# Editing a nanobody against 6-carboxy-5,6,7,8-tetrahydropterin synthase

A glutamate on a target helix, hydrogen-bonded to the backbone of a nanobody loop, marks this site on Macrococcus 6-carboxy-5,6,7,8-tetrahydropterin synthase. All structures and binding effects described here are computed predictions, not laboratory measurements.

Target sequence: MNPLEHIQQPQQTSYYQKDILLNLSFTFTTTNRIFFPKGKHKDLFNHNYKFDLSIKSPVDTYGLAIDFYQIERDYNEKIAPQLNAPILNESLPEMNTTVENIAYFIWEQFENILDQTSTVQTLTLYETAHHSVSLNKDMMQ

Starting nanobody: QLQLVESGGGLVQAGGSMRLSCAASRNIVIYILGWHRQAPGKQRELVAKIGLYTTDYADSVKGRFTISRDNTKNTVYLQMNSLKVEDTAVYYCAARSLSTHEVYWGQGTQVTVSS

Predicted structure:
Amino acid sequence: MNPLEHIQQPQQTSYYQKDILLNLSFTFTTTNRIFFPKGKHKDLFNHNYKFDLSIKSPVDTYGLAIDFYQIERDYNEKIAPQLNAPILNESLPEMNTTVENIAYFIWEQFENILDQTSTVQTLTLYETAHHSVSLNKDMMQ
Amino acid sequence: QLQLVESGGGLVQAGGSMRLSCAASRNIVIYILGWHRQAPGKQRELVAKIGLYTTDYADSVKGRFTISRDNTKNTVYLQMNSLKVEDTAVYYCAARSLSTHEVYWGQGTQVTVSS
């Protein structure tokens, strides 16, 4: 029995329709080499990254912002294959795969796939539970 | 305010090649740059776009067109090969700010592909 069978569409259509922040979290696992001065490097094997993303979206006449699931589908189709690759140094454009550069890459990827009504506001990329970097809209000016 | 000036358009025979250039009035590193086109009676459509790390192409031009950028010259290019009559359009350079989402447009350059 579905206890919601009696619920009807509301008659009220007056909603705030202001902008709102959508918050999403993603993880990916990859192997990469990170280079440091004086010919030094660090290798991360099957390393788990996490990032948190905030997107500003308008709210429409139904009280809806952009669809979380569509963002997740677009990520999985267009971004995740590059991040979840066996070797990150090979799948990404040529870069030193520092947590900073990966954060800039992810920011650009989302800005490339979002429609014109939505903007990335913040991105926090965790290299470990204790080490992360953040970008915000003002820093990308 | 970012200004964009296209060049390189003109008349070309089908199967030929043409290179479009777009010069920007200031540093382009923080922009996603692109080429759009509008054929007579049709809506403007994305042809190709390029960020620092990303390139994207419309399905209709994949394998034939190549977008590139030279950040030291503040210039973006569109190399168009194997041109078809249906590629005939006004081509517009565009730049979108990664932070503000403001979009700047060039004036457009005509590309005409004759059979």

Numbering runs sequentially along each chain, without an antibody scheme. The glutamate is target E108, and the binder's CDR2 lies against it. CDR3 meets target E111, while CDR1 reaches target N112 and the terminal Q141. Each mutant is made from, and compared with, the template: the best binder so far.

## T54I

In CDR2, T54 hydrogen-bonds to target E108 and Q109. What happens when isoleucine removes its hydroxyl?

Result: Predicted binding is improved, and this mutant becomes the template. I54 keeps the backbone bond to target E108 and packs against E108 and N112. Nonpolar contact with the helix seems to outweigh the lost hydrogen bonds, including those from binder K49 to the target N112 backbone and from binder D56 to N112.

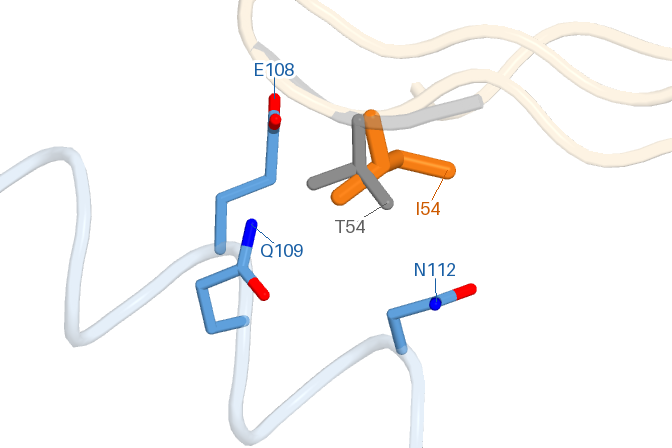
T54I beside target E108, Q109 and N112, with the old side chain gray, the new one orange and target residues blue. Dashes in these pictures mark polar contacts in a single prediction; the description keeps to bonds found in a majority of the models.

## Y53M

Y53 in CDR2 rests against target P93, M95, Y104, F105 and E108, with a backbone bond to E108. Can methionine do this job?

Result: The mutant scores far below the template and has no reliable pose. This largely hydrophobic patch probably suits a broad ring better than a flexible chain.

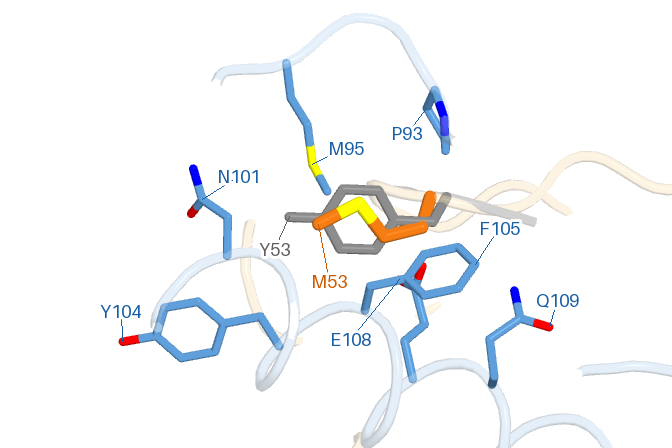
Y53M beside target P93, M95, Y104, F105 and E108.

## I30F

In CDR1, I30 touches target Q141. How does a larger, aromatic side chain fare?

Result: Predicted binding is greatly improved, and I30F joins the template. F30 touches target M140 as well as Q141, so the gain plausibly comes from laying a nonpolar ring against methionine.

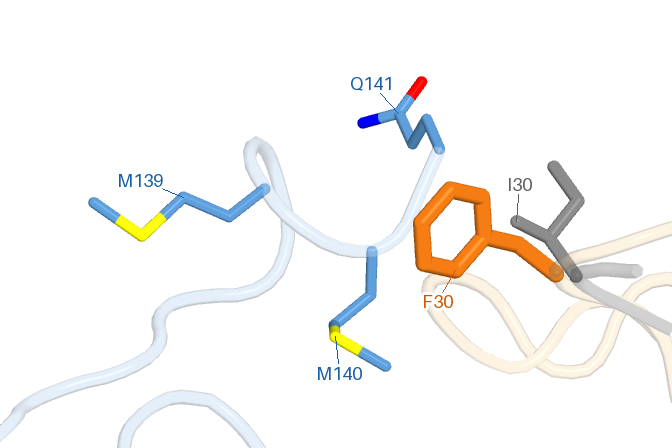
I30F beside target M139, M140 and Q141.

## L98Y

L98 in CDR3 lies against target E108 and E111 and makes a backbone hydrogen bond to target W107. What does tyrosine do here?

Result: The edit is predicted to be very harmful, leaving the binder's placement uncertain. The ring may be too bulky so near the helix.

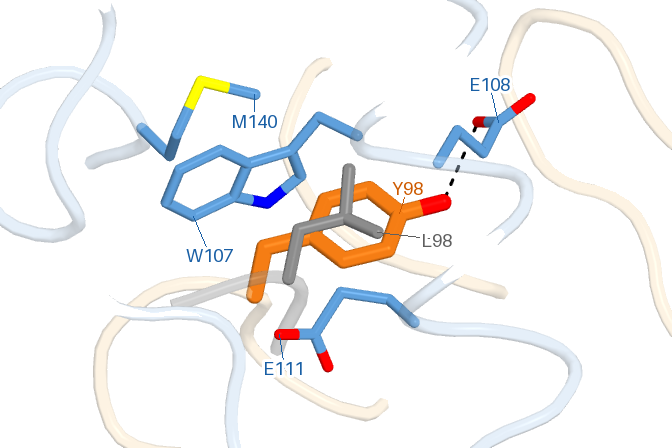
L98Y beside target W107, E108, E111 and M140.

## F30M and H101N

F30 contacts target M140 and Q141. H101 in CDR3 hydrogen-bonds to target E111 and S118 and touches L114 and T119. What follows when both rings are replaced?

Result: Predicted binding is reduced. M30 keeps the same partners, but N101 exchanges histidine's contacts for target Q116. Binder R96 gains a salt bridge to target E111 and bonds to the L114 and D115 backbones. Losing histidine's network may be the cost, though the edits are not separated.

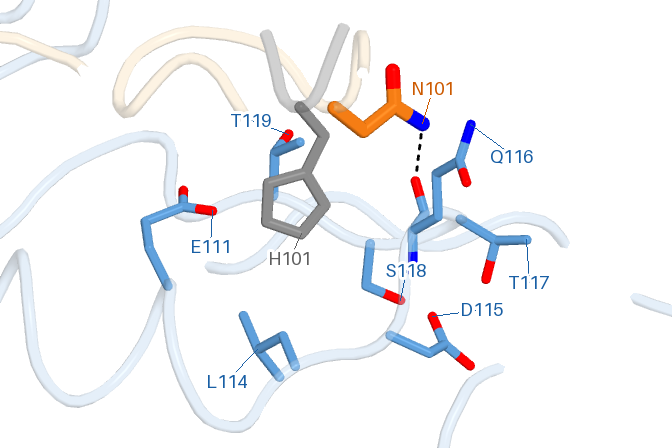
H101N beside target E111, L114, Q116, S118 and T119.

## S97Y

S97 in CDR3 only grazes target E111. How does the much larger tyrosine compare?

Result: It is predicted to destabilize the complex severely, and no dependable pose emerges. Serine's sparse contacts do not explain this; perhaps the loop needs a small residue to hold its shape.

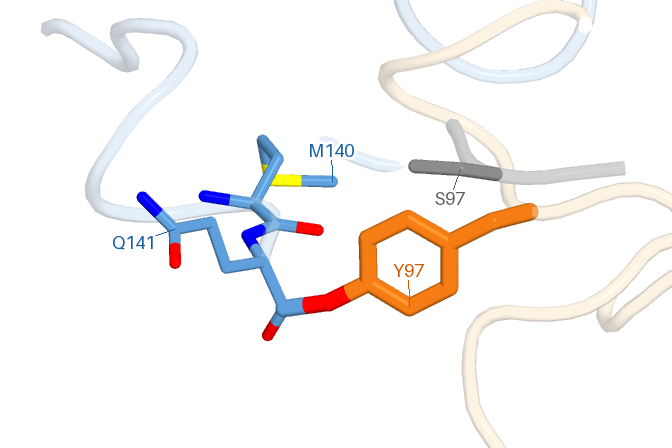
S97Y with target M140 and Q141.

## Y53T and S99F

Y53 covers the patch around target Y104 and F105, while S99 in CDR3 touches target K137 and M140. What if one loop loses a ring and the other gains one?

Result: The pair scores far below the template, without a trustworthy pose. Threonine probably leaves the patch uncovered, although F99 could also contribute.

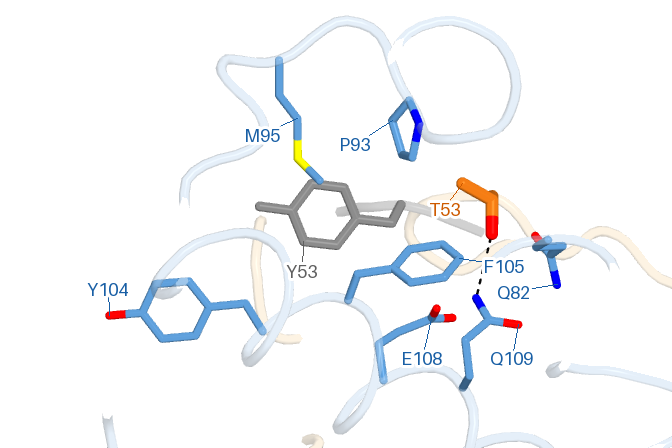
Y53T beside target P93, M95, Y104, F105 and E108.

## F30H

F30 leans on target M140 and Q141. Does histidine's ring serve equally well?

Result: Predicted binding is sharply reduced. H30 keeps target Q141 but loses M140, suggesting that a smaller, polar ring is a poor partner for methionine.

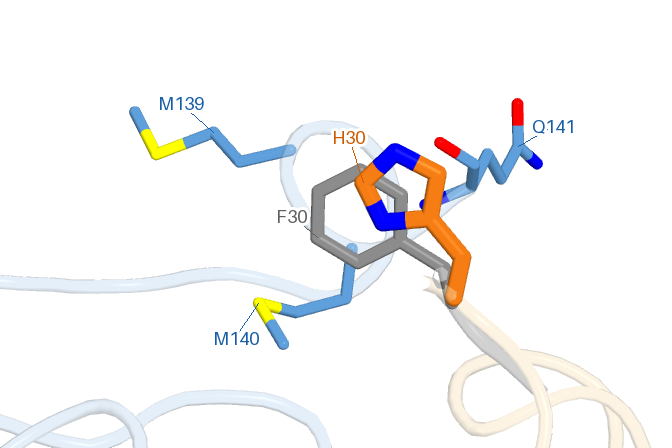
F30H beside target M139, M140 and Q141.

## G51N

G51 in CDR2 makes only faint contact with target E108. What does adding a polar side chain do?

Result: The edit is predicted to be very harmful, and the binding arrangement is unresolved. Glycine may permit the turn that presents this loop's backbone to the glutamate.

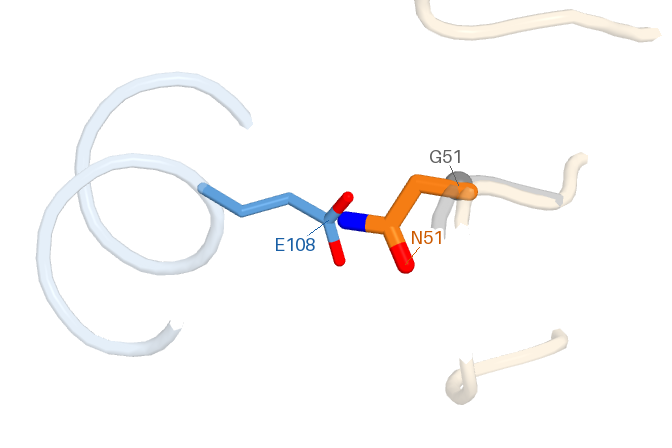
G51N laid onto the template's pose, with target E108.

## I32S and R96Q

I32 in CDR1 packs against target N112, and R96 in CDR3 just brushes target Q116. How do two smaller, neutral side chains fare?

Result: Predicted binding is greatly reduced, with no clear pose. Lost isoleucine packing is a possible cause, but neither edit is tested alone.

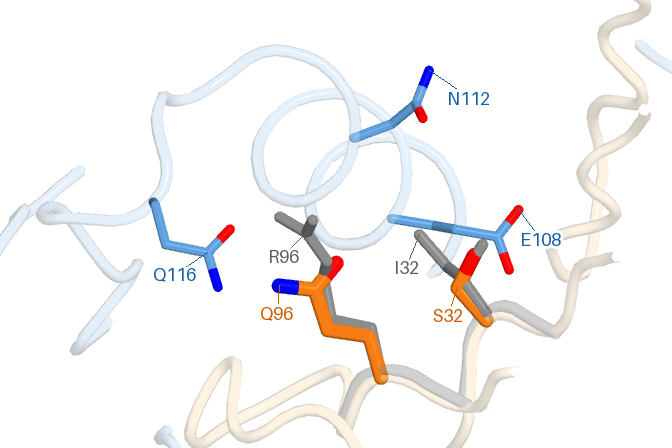
I32S and R96Q laid onto the template's pose, with target E108, N112 and Q116.

## L98K

L98 sits against target glutamates E108 and E111. Does a positive charge suit that spot?

Result: The mutant scores far below the template and cannot be placed reliably. Taken with L98Y, this suggests that leucine's compact, nonpolar shape matters more than matching nearby charges.

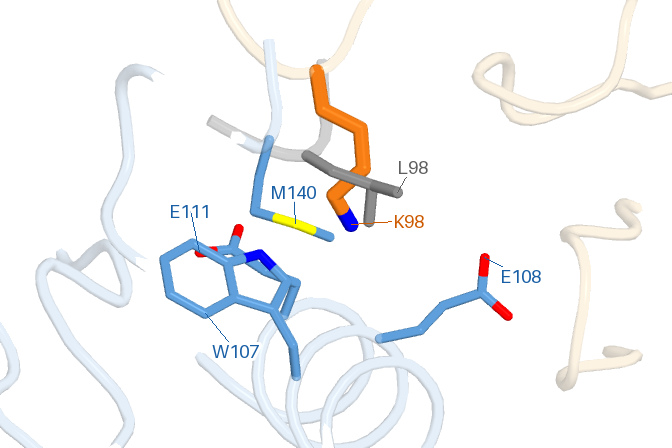
L98K beside target W107, E108, E111 and M140.

## S99Y and H101Y

S99 touches target K137 and M140, and H101 bonds to target E111 and S118. What do two tyrosines bring to CDR3?

Result: Together they are predicted to destabilize the complex strongly, leaving its geometry uncertain. Crowding or the loss of histidine's hydrogen bonds could be responsible.

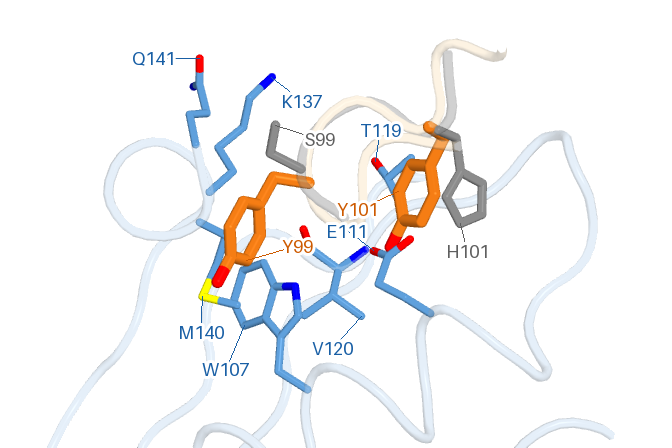
S99Y and H101Y laid onto the template's pose, with target E111, T119, K137 and M140.

## Y53Q

Y53 spans target P93, M95, Y104, F105 and E108. Can glutamine's amide stand in for the ring?

Result: Predicted binding is heavily reduced, and no convincing pose appears. As with methionine and threonine, the missing aromatic surface is the likely problem.

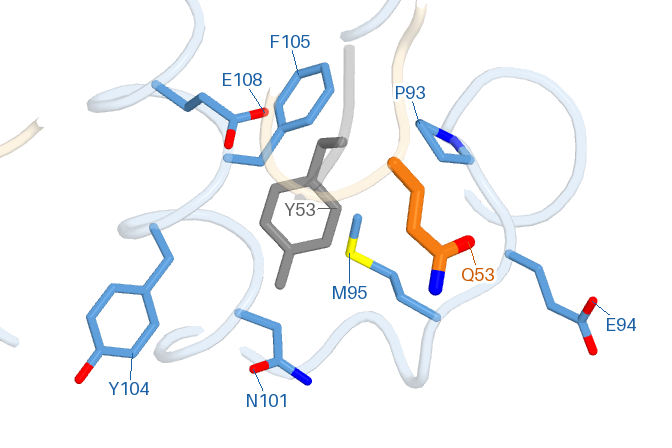
Y53Q laid onto the template's pose, with target P93, M95, Y104 and F105.

## I54H and S99G

I54 now contacts target E108, Q109 and N112, while S99 meets target K137 and M140. What comes of a polar ring at one position and no side chain at the other?

Result: This mutant scores far below the template, with no settled placement. Histidine may fit the helix poorly, or glycine may loosen CDR3.

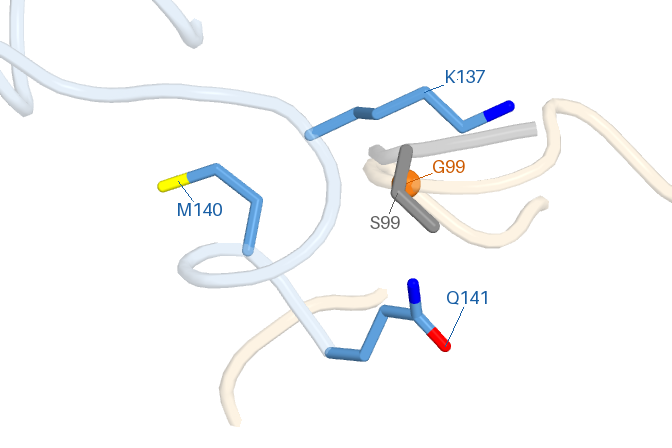
S99G laid onto the template's pose, with target K137, M140 and Q141.

## D56E and R96Q

D56 in CDR2 has no lasting target contact, and R96 only skims target Q116. What happens when the acid is lengthened and the positive charge removed?

Result: The pair is predicted to be helpful, and both edits enter the template. E56 hydrogen-bonds to target N112, and Q96 to the target E111 backbone. Binder L98 gains packing against target W107 and M140, while S99 trades packing against target K137 for a bond to its backbone. Glutamate's longer reach and glutamine's amide may both help, but neither can be credited alone.

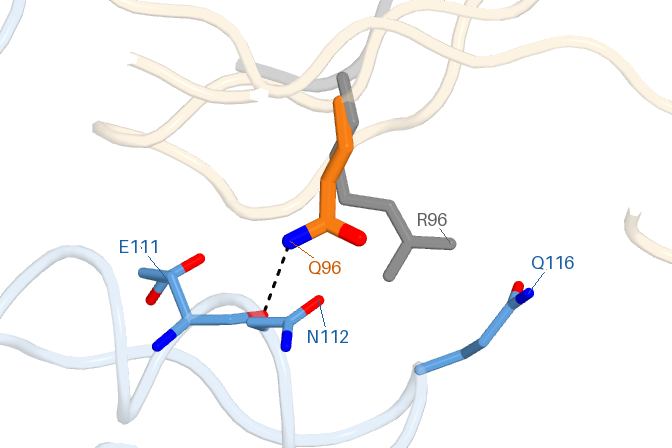
R96Q beside target E111, N112 and Q116.

## G51L and L52K

G51 scarcely meets target E108, while the backbone of binder L52 bonds to it. How do added bulk and a positive charge affect this loop?

Result: They are predicted to be very harmful, and the pose is indeterminate. Losing glycine may again distort the turn, though lysine could share the blame.

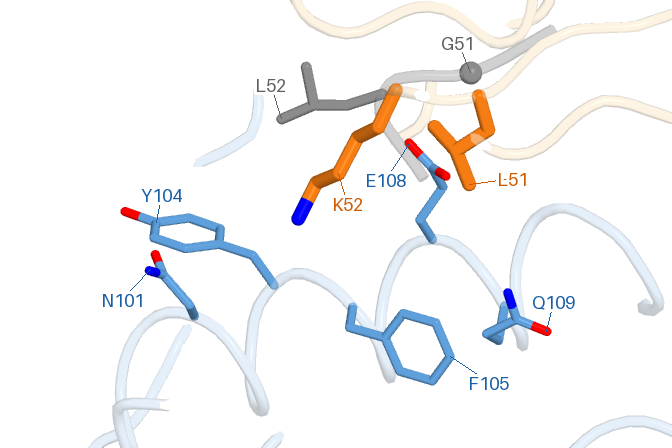
G51L and L52K laid onto the template's pose, with target Y104, F105 and E108.

## F30N

F30 lies against target M140 and Q141. How does a small amide compare?

Result: Predicted binding is reduced, so the template stays. N30 touches target Q141 and bonds to its backbone, and binder S99 also gains Q141. However, both position 30 and binder L98 lose target M140, and the new contacts apparently do not repay that packing.

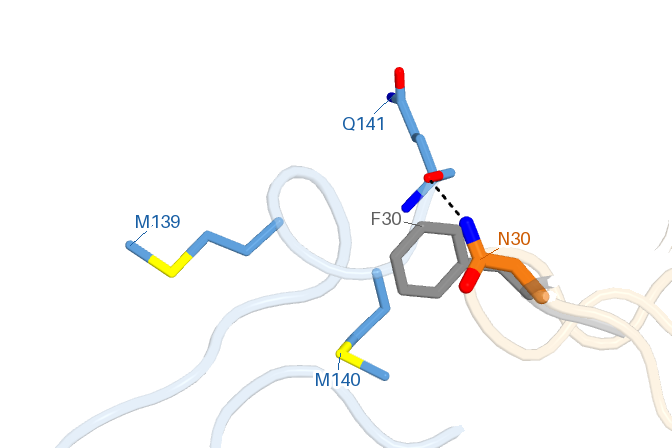
F30N beside target M139, M140 and Q141.

## What this target wants from a binder

The best design carries I30F, T54I, D56E and R96Q. It scores far above the start, and its interface is predicted with confidence.

Final sequence: QLQLVESGGGLVQAGGSMRLSCAASRNIVFYILGWHRQAPGKQRELVAKIGLYITEYADSVKGRFTISRDNTKNTVYLQMNSLKVEDTAVYYCAAQSLSTHEVYWGQGTQVTVSS

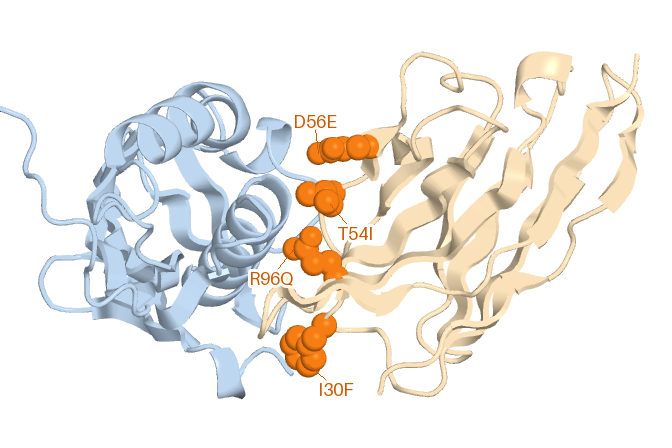
The whole final complex, with the target pale blue, the binder pale orange and side chains that differ from the start as orange spheres.

In CDR2, the predictions favor tyrosine at 53 on the hydrophobic patch, isoleucine at 54 against the helix, and glycine at 51 beside the backbone that grips target E108. In CDR1, they favor phenylalanine at 30 against target M140, the largest single gain. CDR3 does best with leucine at 98, and with glutamine at 96 paired with CDR2's glutamate at 56 to hydrogen-bond target E111 and N112.

Binder I32, S99 and H101 also seem worth keeping, although they are changed only in pairs. The predictions argue against removing the ring at 53, polar residues at 30, added bulk at 51 or 97, and a large ring or positive charge at 98.